# Designing a minibinder against GlcG

The target is the bacterial GlcG protein.

Target sequence: MTFGLATAITIAQETLRHGEHSGAAPLAVTVLDRGGHPIVQLREDGAGFLRTDLATAKAWGALGMGESSAQLAVRAANNPAFFTSLGQVSDGRIALAAGGVLCQDAHGETVGAVGVSGDTADVDQQCAIAAIQAAGLIAVGGPQ

Starting binder sequence: MYYTIIFYLPSDDDDDDDDIELTVVVHPDSDDPDYGSAQSLSDAIAEVYKHFPDVKSYEIFPRR

Folding the sequences together gives this model.
């Protein structure tokens, strides 16, 4: 199964729909392919323009490191020296807050990532997880 | 060279007149299996209209 434009649009729509139903602040969503390239970006009215960049950085860091941005944030709190170096090596392209979630297919292979920014990091992450699951994919979000 | 297309979508809330923005990335002629982006401007536009039949307008930007 290809993780392409149609699936990425569905995920982006479902992210915003979940946020609306949950009463979230306006959100920005970025969907990346497994090479870390944006497929789509969706920004609600009222979401600041930096939210799209933050959403992208959450997803990009998660994909590049192989774990959710929530897990990266936990690791960064426990090993700040390494994650400071990671920020420099990545030229500032990684955001260490929940809201970047890996997408896996039924075989457990990572096919892409979703990043969300606009409300609290926990809300951002829950919207991404819900959207990935609604698209029939496995969300790798932890920790809980 | 690739393209981005910015689609301007209607908002549900009349008090909020700013559009919802959908950006779609198009990499024509890519043979990289890791690219999930569209490879044709016309196919990308058609796919967006399937999901959002009420697109207000869109702009196409060539990117380096």
């Amino acid at each position: 199964m290809t993780f392409g434009l149609a699936t990425a649009i569905t995920i982006a729509q479902e992210t915003l729909r979940h946020g609306e139903h949950s009463g979230a602040a306006p959100l920005a969503v970025t969907v990346l392919d497994r090479g870390g390239h944006p497929i789509v970006q969706l920004r609600e009215d009222g979401a600041g323009f930096l939210r799209t960049d933050l959403a992208t950085a959450k997803a990009w860091g998660a994909l590049g490191m192989g774990e959710s941005s929530a897990q990266l944030a936990v690791r960064a709190a426990n090993n700040p020296a390494f994650f400071t170096s990671l920020g420099q090596v990545s030229d500032g392209r990684i955001a260490l807050a929940a809201g970047g979630v890996l997408c896996q297919d039924a075989h457990g292979e990572t096919v892409g990532a979703v990043g969300v920014s606009g409300d609290t990091a926990d809300v951002d992450q829950q919207c991404a997880i819900a959207a990935i699951q609604a698209a029939g994919l496995i969300a790798v979000g932890g920790p809980q | 060279m690739y393209y981005t297309i910015i689609f301007y979508l209607p908002s549900d809330d009349d008090d909020d007149d700013d559009d919802i923005e959908l950006t779609v990335v198009v990499h024509p002629d890519s043979d990289d299996p890791d690219y999930g982006s569209a490879q044709s401007l016309s196919d990308a536009i058609a796919e967006v209209y399937k999901h959002f039949p009420d697109v207000k307008s869109y702009e196409i930007f060539p990117r380096r």

Every structure and binding outcome here comes from computation rather than experiment.

## The paired strand and its flanking contacts

The first design changes binder T to S at position 23 and G to D at position 36. The predicted effect on binding is strongly unfavorable. Both positions keep their backbone hydrogen bonds, strand position 23 to target Q41 and loop position 36 to target D33. However, binder V25 stops packing against target I39, and binder D34 loses its salt bridge to target R34. A new carboxylate near target D33 may disturb the loop, though the serine could also contribute.

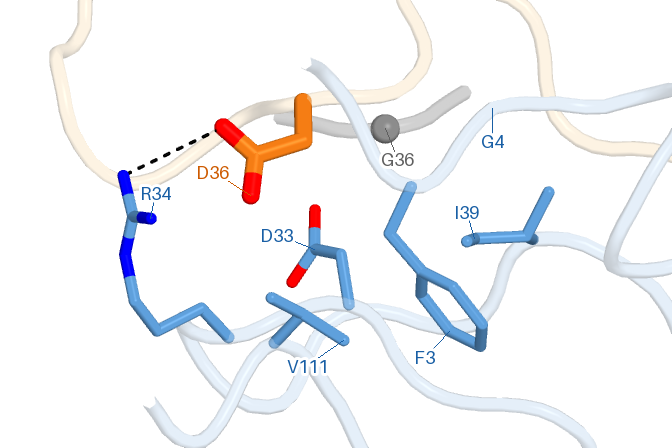
G to D at binder position 36, with the old side chain gray, the new one orange, and target residues including D33, R34 and I39 blue. Here and below, any dashes link polar atoms that lie close in one sampled model; the description keeps to bonds found in a majority of the models.

Here's what D to P at position 34 and V to K at position 48 do to the starting binder: they sharply lower predicted affinity. Binder D34 lay against target R34 and G35 and paired with the arginine, while helix residue V48 grazed target I9. The variant cannot be placed reliably, so the missing carboxylate is only one possible cause.

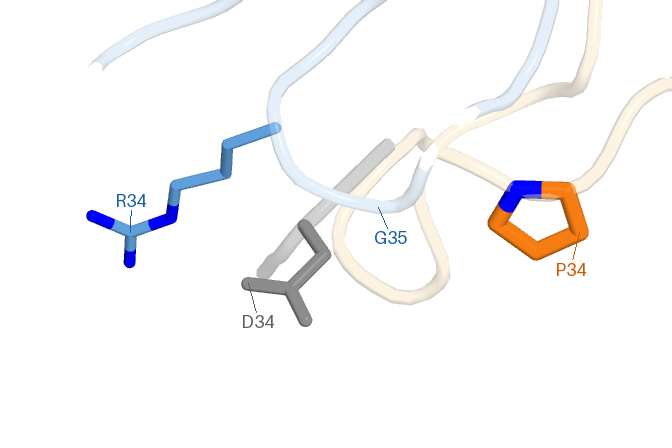
D to P at binder position 34, overlaid on the earlier design's pose beside target R34 and G35.

With D to E at position 32, Y to M at position 35 and F to S at position 52, predicted binding falls behind the running best. Position 32 has no lasting contact either way, and M35 gives up the tyrosine's packing on target H37. S52 trades packing on target I9 and Q13 for a hydrogen bond to Q13. Binder H51 gains target A6, but binder D34 lets go of target R34. Losing both aromatic rings plausibly costs more than the new contacts repay.

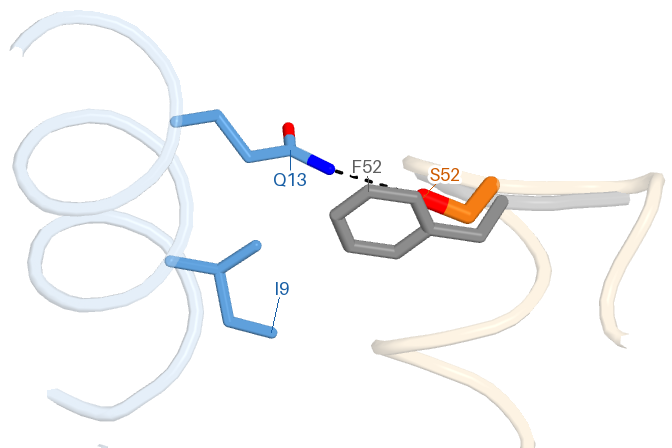
F to S at binder position 52, with target I9 and Q13.

Next come D to K at position 16, Y to E at position 35 and A to Y at position 38: predicted binding goes down steeply. Position 16 stays unengaged, and Y38 packs against target L5, which alanine only brushed. E35 merely skims target D33 and H37, where tyrosine rested on the histidine. An acid replacing a ring beside an aspartate is a reasonable suspect, but it is not isolated here.

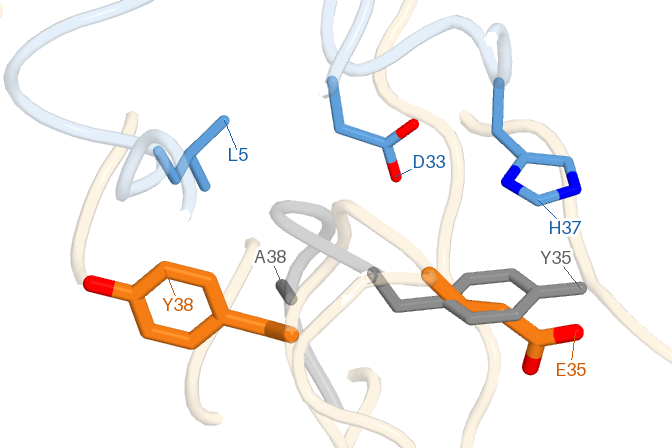
Y to E at binder position 35 and A to Y at 38, with target L5, D33 and H37.

## The acidic loop and the surface around target L5

The computed effect of D to E at position 12 on binding is essentially nil. Either acid sits near target E20, so the longer side chain leaves the same like charges together. The starting design remains the running best.

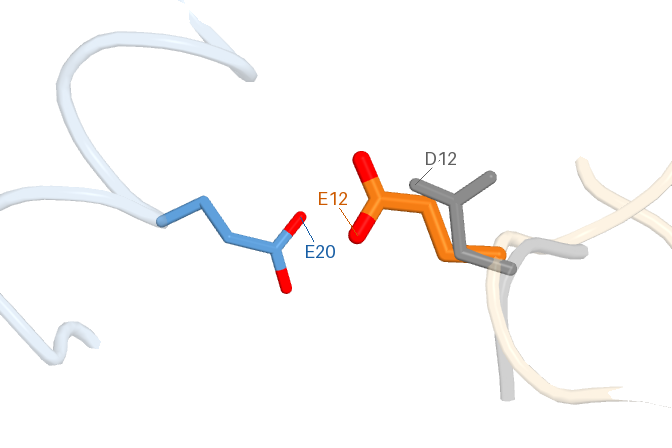
D to E at binder position 12, with target E20.

Changing L to Y at position 22, A to Q at position 38 and H to S at position 51 greatly lowers predicted affinity. Binder L22 packed against target L42 and binder H51 against target I9, while A38 lightly met target L5. No dependable bound arrangement emerges. Tyrosine may be too bulky for the strand site, or serine too short to cover target I9.

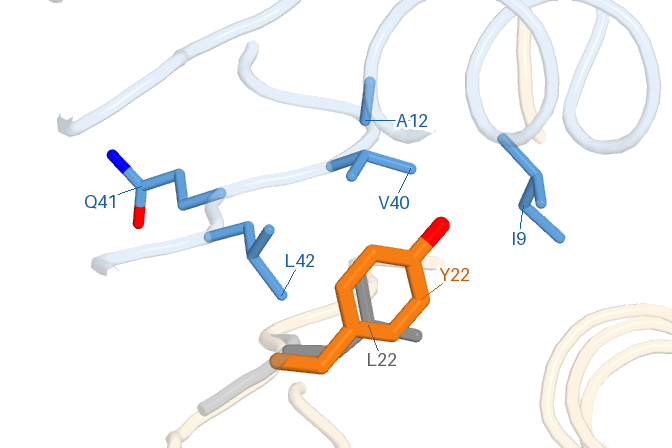
L to Y at binder position 22, with target I9, A12, V40, Q41 and L42.

A design with D to S at position 18 and A to P at position 38 is expected to bind better than the running best. Serine removes a negative charge beside target D45, keeps the packing there and adds a hydrogen bond. Proline turns a glancing contact with target L5 into packing, and neighboring binder S37 gains a hydrogen bond to the backbone of target P38. Charge relief and a stiffer, better seated loop are both plausible reasons. Both changes carry forward.

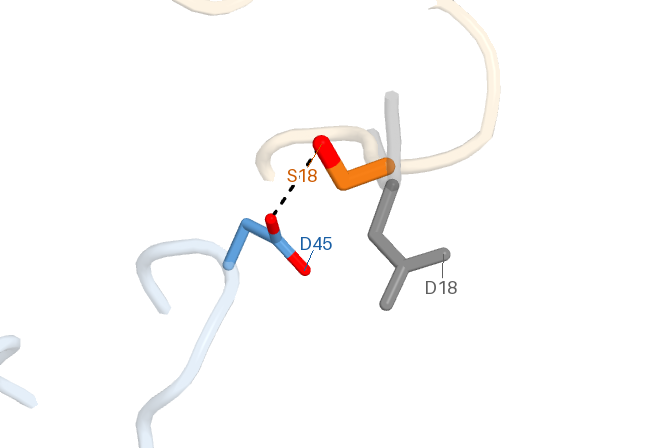
D to S at binder position 18, with target D45.

Now take S to G at position 37: predicted binding goes up. The hydrogen bond to target P38 disappears, and glycine only brushes target D33 and I39. Elsewhere, binder D19 gains a backbone hydrogen bond with target D45, and binder D32 bonds to target H37. Binder V25 loses its packing on target I39, and binder H51 a hydrogen bond to target Q13. Glycine may allow a backbone turn that seats the rest of the binder better. This becomes the running best.

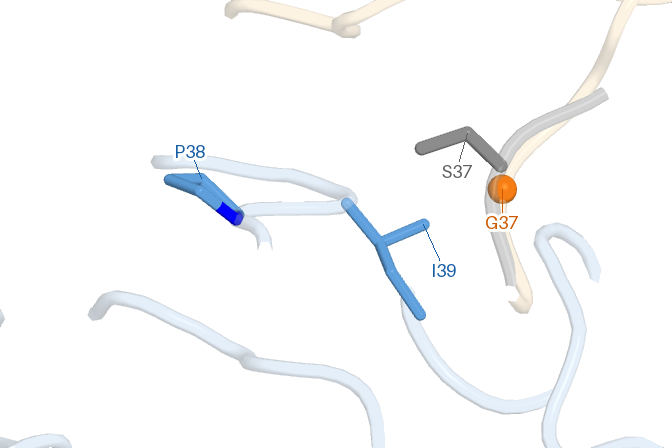
S to G at binder position 37, with target P38 and I39.

For D to K at position 12, the modelled effect on binding is neutral. In this background the aspartate has no stable partner, whereas lysine packs against target E20 and forms a salt bridge. Binder D19 loses its backbone bond to target D45, perhaps offsetting the gain. The change is not kept.

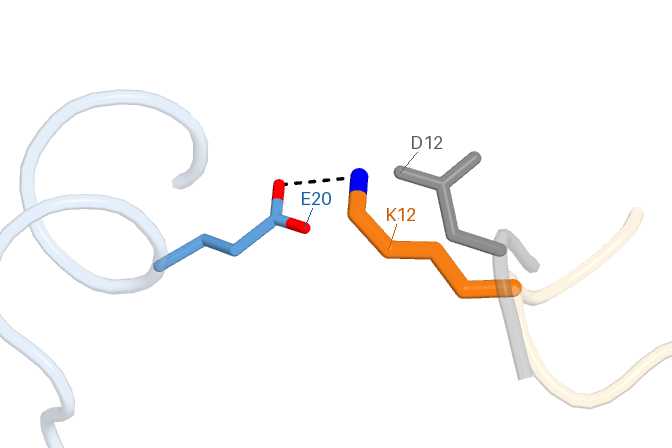
D to K at binder position 12, with target E20.

## Contacts with target D33 and Q13

Together, G to N at position 36 and F to L at position 52 leave predicted affinity about unchanged. Asparagine keeps the backbone bond to target D33 and adds packing there. Leucine holds target Q13 but loses the ring's contact with target I9. The effects may cancel or may both be small, and neither change carries forward.

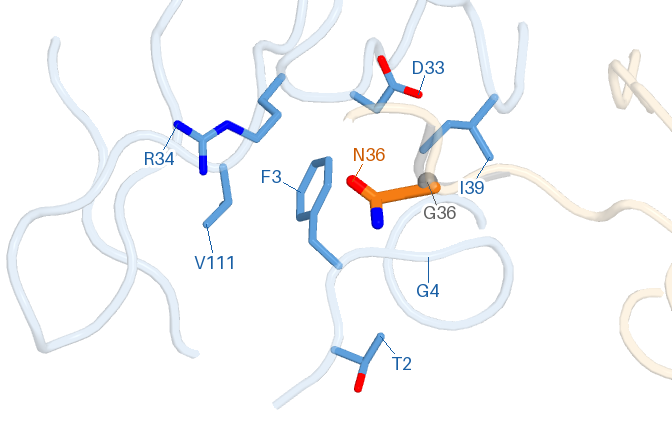
G to N at binder position 36, with target residues including F3, D33, R34 and I39.

## Along the strand toward target D45

With L to I at position 22 and A to L at position 44, binding is predicted to fall far behind the running best. Binder L22 lay against target V40 and L42, and helix residue A44 just reached target L5. The variant's placement is too uncertain to read contacts from. Branching near the strand backbone or extra bulk on the helix could spoil a close fit.

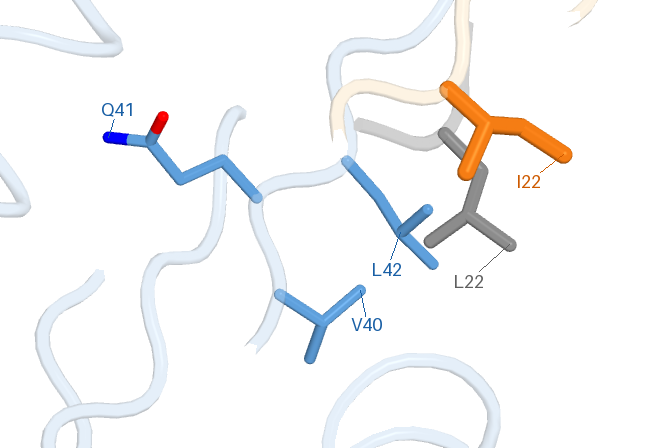
L to I at binder position 22, with target V40, Q41 and L42.

Consider S to R at position 18 and T to Y at position 23: computed binding goes down. Arginine packs against target D45, which serine only grazes in the running best. Tyrosine keeps the backbone bond to target Q41 and adds packing on it. These apparent gains do not explain the decline.

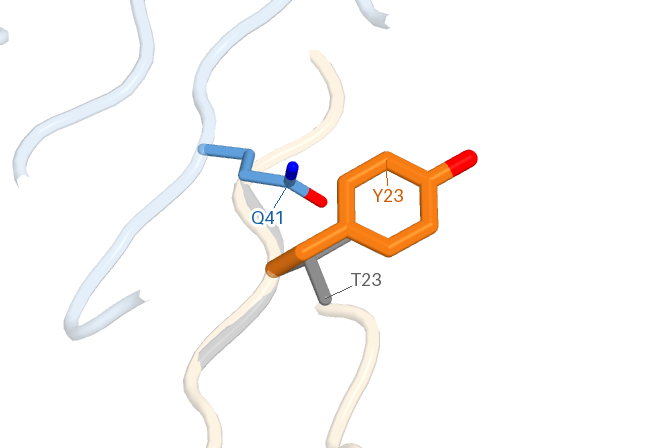
T to Y at binder position 23, with target Q41.

The predicted effect of S to D at position 18 with I to R at position 20 is neutral. Aspartate again puts like charge beside target D45. Arginine exchanges isoleucine's packing on target L42 for light contact with target L16, L42, R43 and E44. Binder D19 loses its backbone bond to target D45, while binder H51 regains its bond to target Q13. Hydrophobic packing at position 20 looks dispensable, but the running best stands.

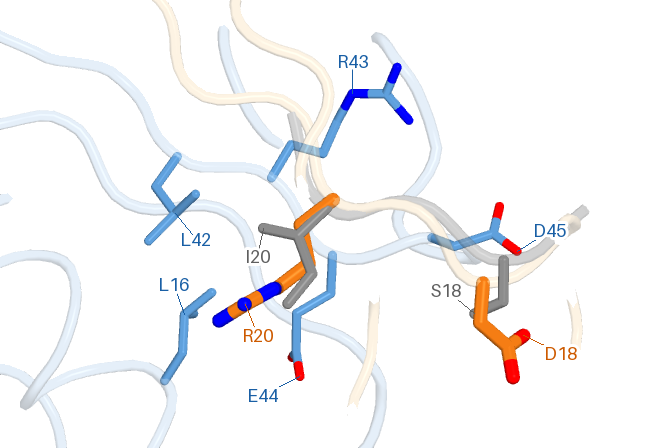
I to R at binder position 20 and S to D at 18, with target L16, L42, R43, E44 and D45.

Here's what L to F at position 9 does: it lowers predicted affinity. This leucine, on the binder's first strand, only skims target L42, and phenylalanine makes no persistent target contact. So small a contact loss explains little; the ring may instead disturb the binder's own packing.

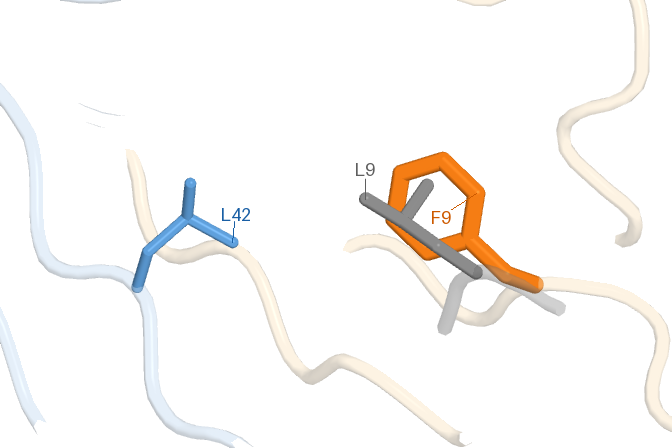
L to F at binder position 9, with target L42.

## The strand at target R43 and the surrounding loops

A design with E to L at position 21, G to W at position 36 and F to H at position 52 is expected to bind less well than the running best. L21 keeps the backbone bond to target R43 but loses the salt bridge. W36 retains its backbone bond to target D33 and adds packing on target F3, R34 and V111. H52 packs against and hydrogen-bonds to target Q13, but leaves target I9. The added surface apparently fails to make up for the losses.

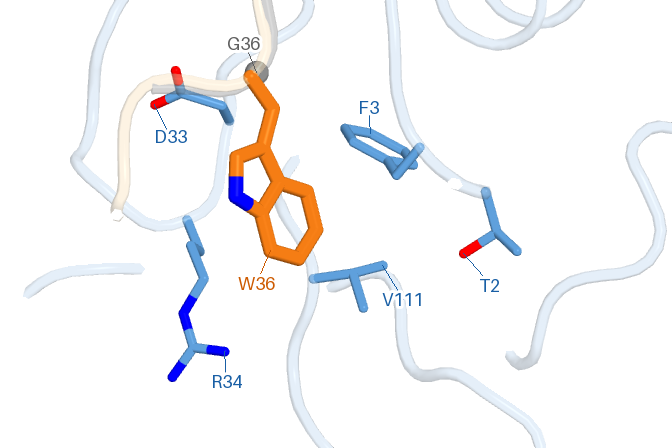
G to W at binder position 36, with target T2, F3, D33, R34 and V111.

As for P to E at position 62, predicted binding stays put. Neither residue engages the target from this spot on the binder's third strand, and proline is retained.

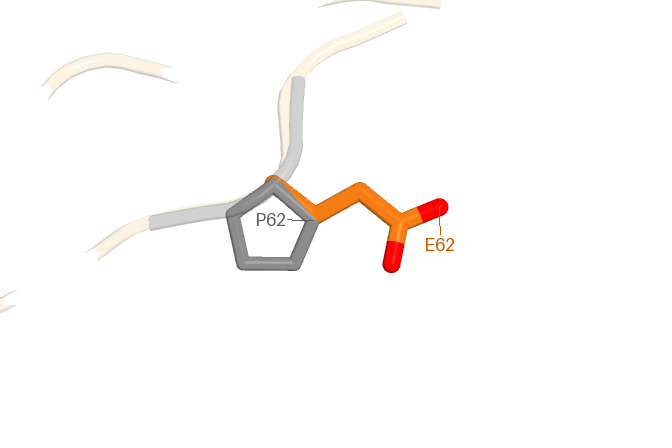
P to E at binder position 62, with no target residue near enough to draw.

The modelled effect of S to D at position 18, D to E at position 29 and Q to R at position 39 is negligible. Positions 29 and 39 find no steady partner before or after. D18 packs against target D45 more than serine did, despite their like charges. Binder D32 gains packing on target H37, binder D34 on target G35, and binder H51 bonds to target Q13. Aspartate at 18 again seems tolerable, though none of these changes is kept.

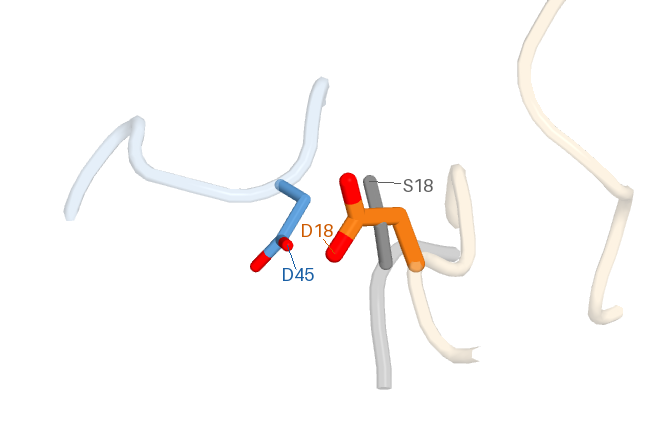
S to D at binder position 18, with target D45.

Changing E to L at position 21, V to G at position 24 and E to S at position 47 lowers predicted affinity drastically. Binder E21 paired with target R43, V24 packed against target L5, and E47 covered target L5 and A6. The variant has no trustworthy docked position. Removing the charge partner and trimming both side chains around target L5 could explain this, and glycine may also destabilize the strand.

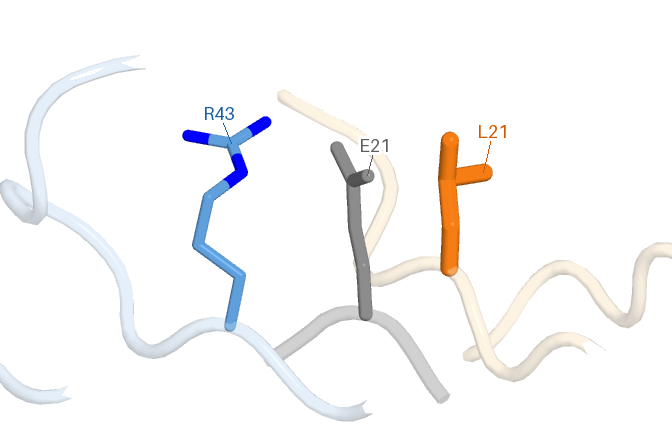
E to L at binder position 21, with target R43.

With D to P at position 16, D to V at position 19 and I to K at position 20, predicted binding comes out ahead of the running best. Position 16 still has no steady contact. V19 loses the backbone bond to target D45 and only grazes target E44 and D45. K20 swaps packing on target L42 for light contact with target L16, L42, R43 and E44. Binder S18 and H51 regain hydrogen bonds to target D45 and Q13, respectively. A less negative segment may suit the target's acidic E44 and D45, though no single change can take the credit. All three are kept.

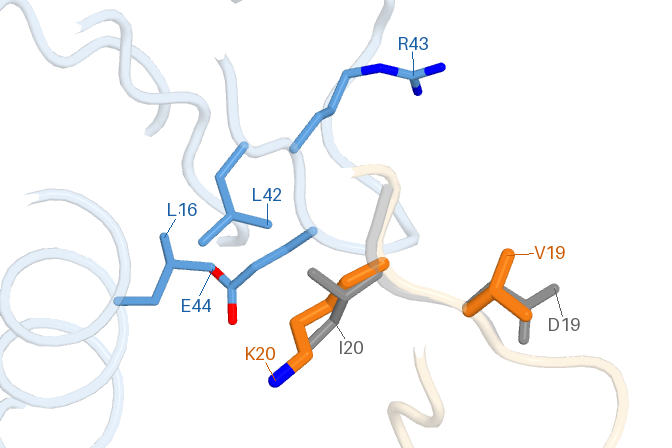
I to K at binder position 20 and D to V at 19, with target L16, L42, R43 and E44.

## The whole interface

That design is the best overall, with a confidently modelled interface and far better predicted binding than the start. It carries binder P16, S18, V19, K20, G37 and P38.

Final sequence: MYYTIIFYLPSDDDDPDSVKELTVVVHPDSDDPDYGGPQSLSDAIAEVYKHFPDVKSYEIFPRR

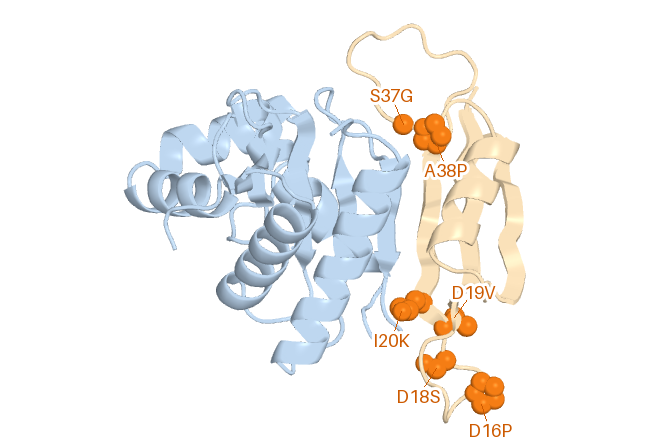
The final complex, with the target pale blue, the binder pale orange, and side chains that differ from the start as orange spheres.

The predictions favor a binder strand whose E21, T23 and V25 pair through the backbone with target R43, Q41 and I39. They favor an acid at binder position 21 for target R43, and leucine at 22 against target L42. Binder V24, P38 and E47 supply packing around target L5, while the rings of binder H51 and F52 cover target I9 and Q13.

In the binder's loop, the favored arrangement has D32 and aromatic Y35 at target H37, acidic D34 at target R34, and the backbone of position 36 bonded to target D33. Glycine at 37 is the only change shown to help on its own. A less acidic stretch at binder positions 16 to 20 is favored as a group, while the changes at 12 and 62 make little difference.

The predictions argue against phenylalanine at binder position 9. More tentatively, since these changes came in combinations, they discourage replacing binder L22, removing the acids at 21 or 34, putting acids at 35 or 36, and stripping side chains away from target L5 or H37.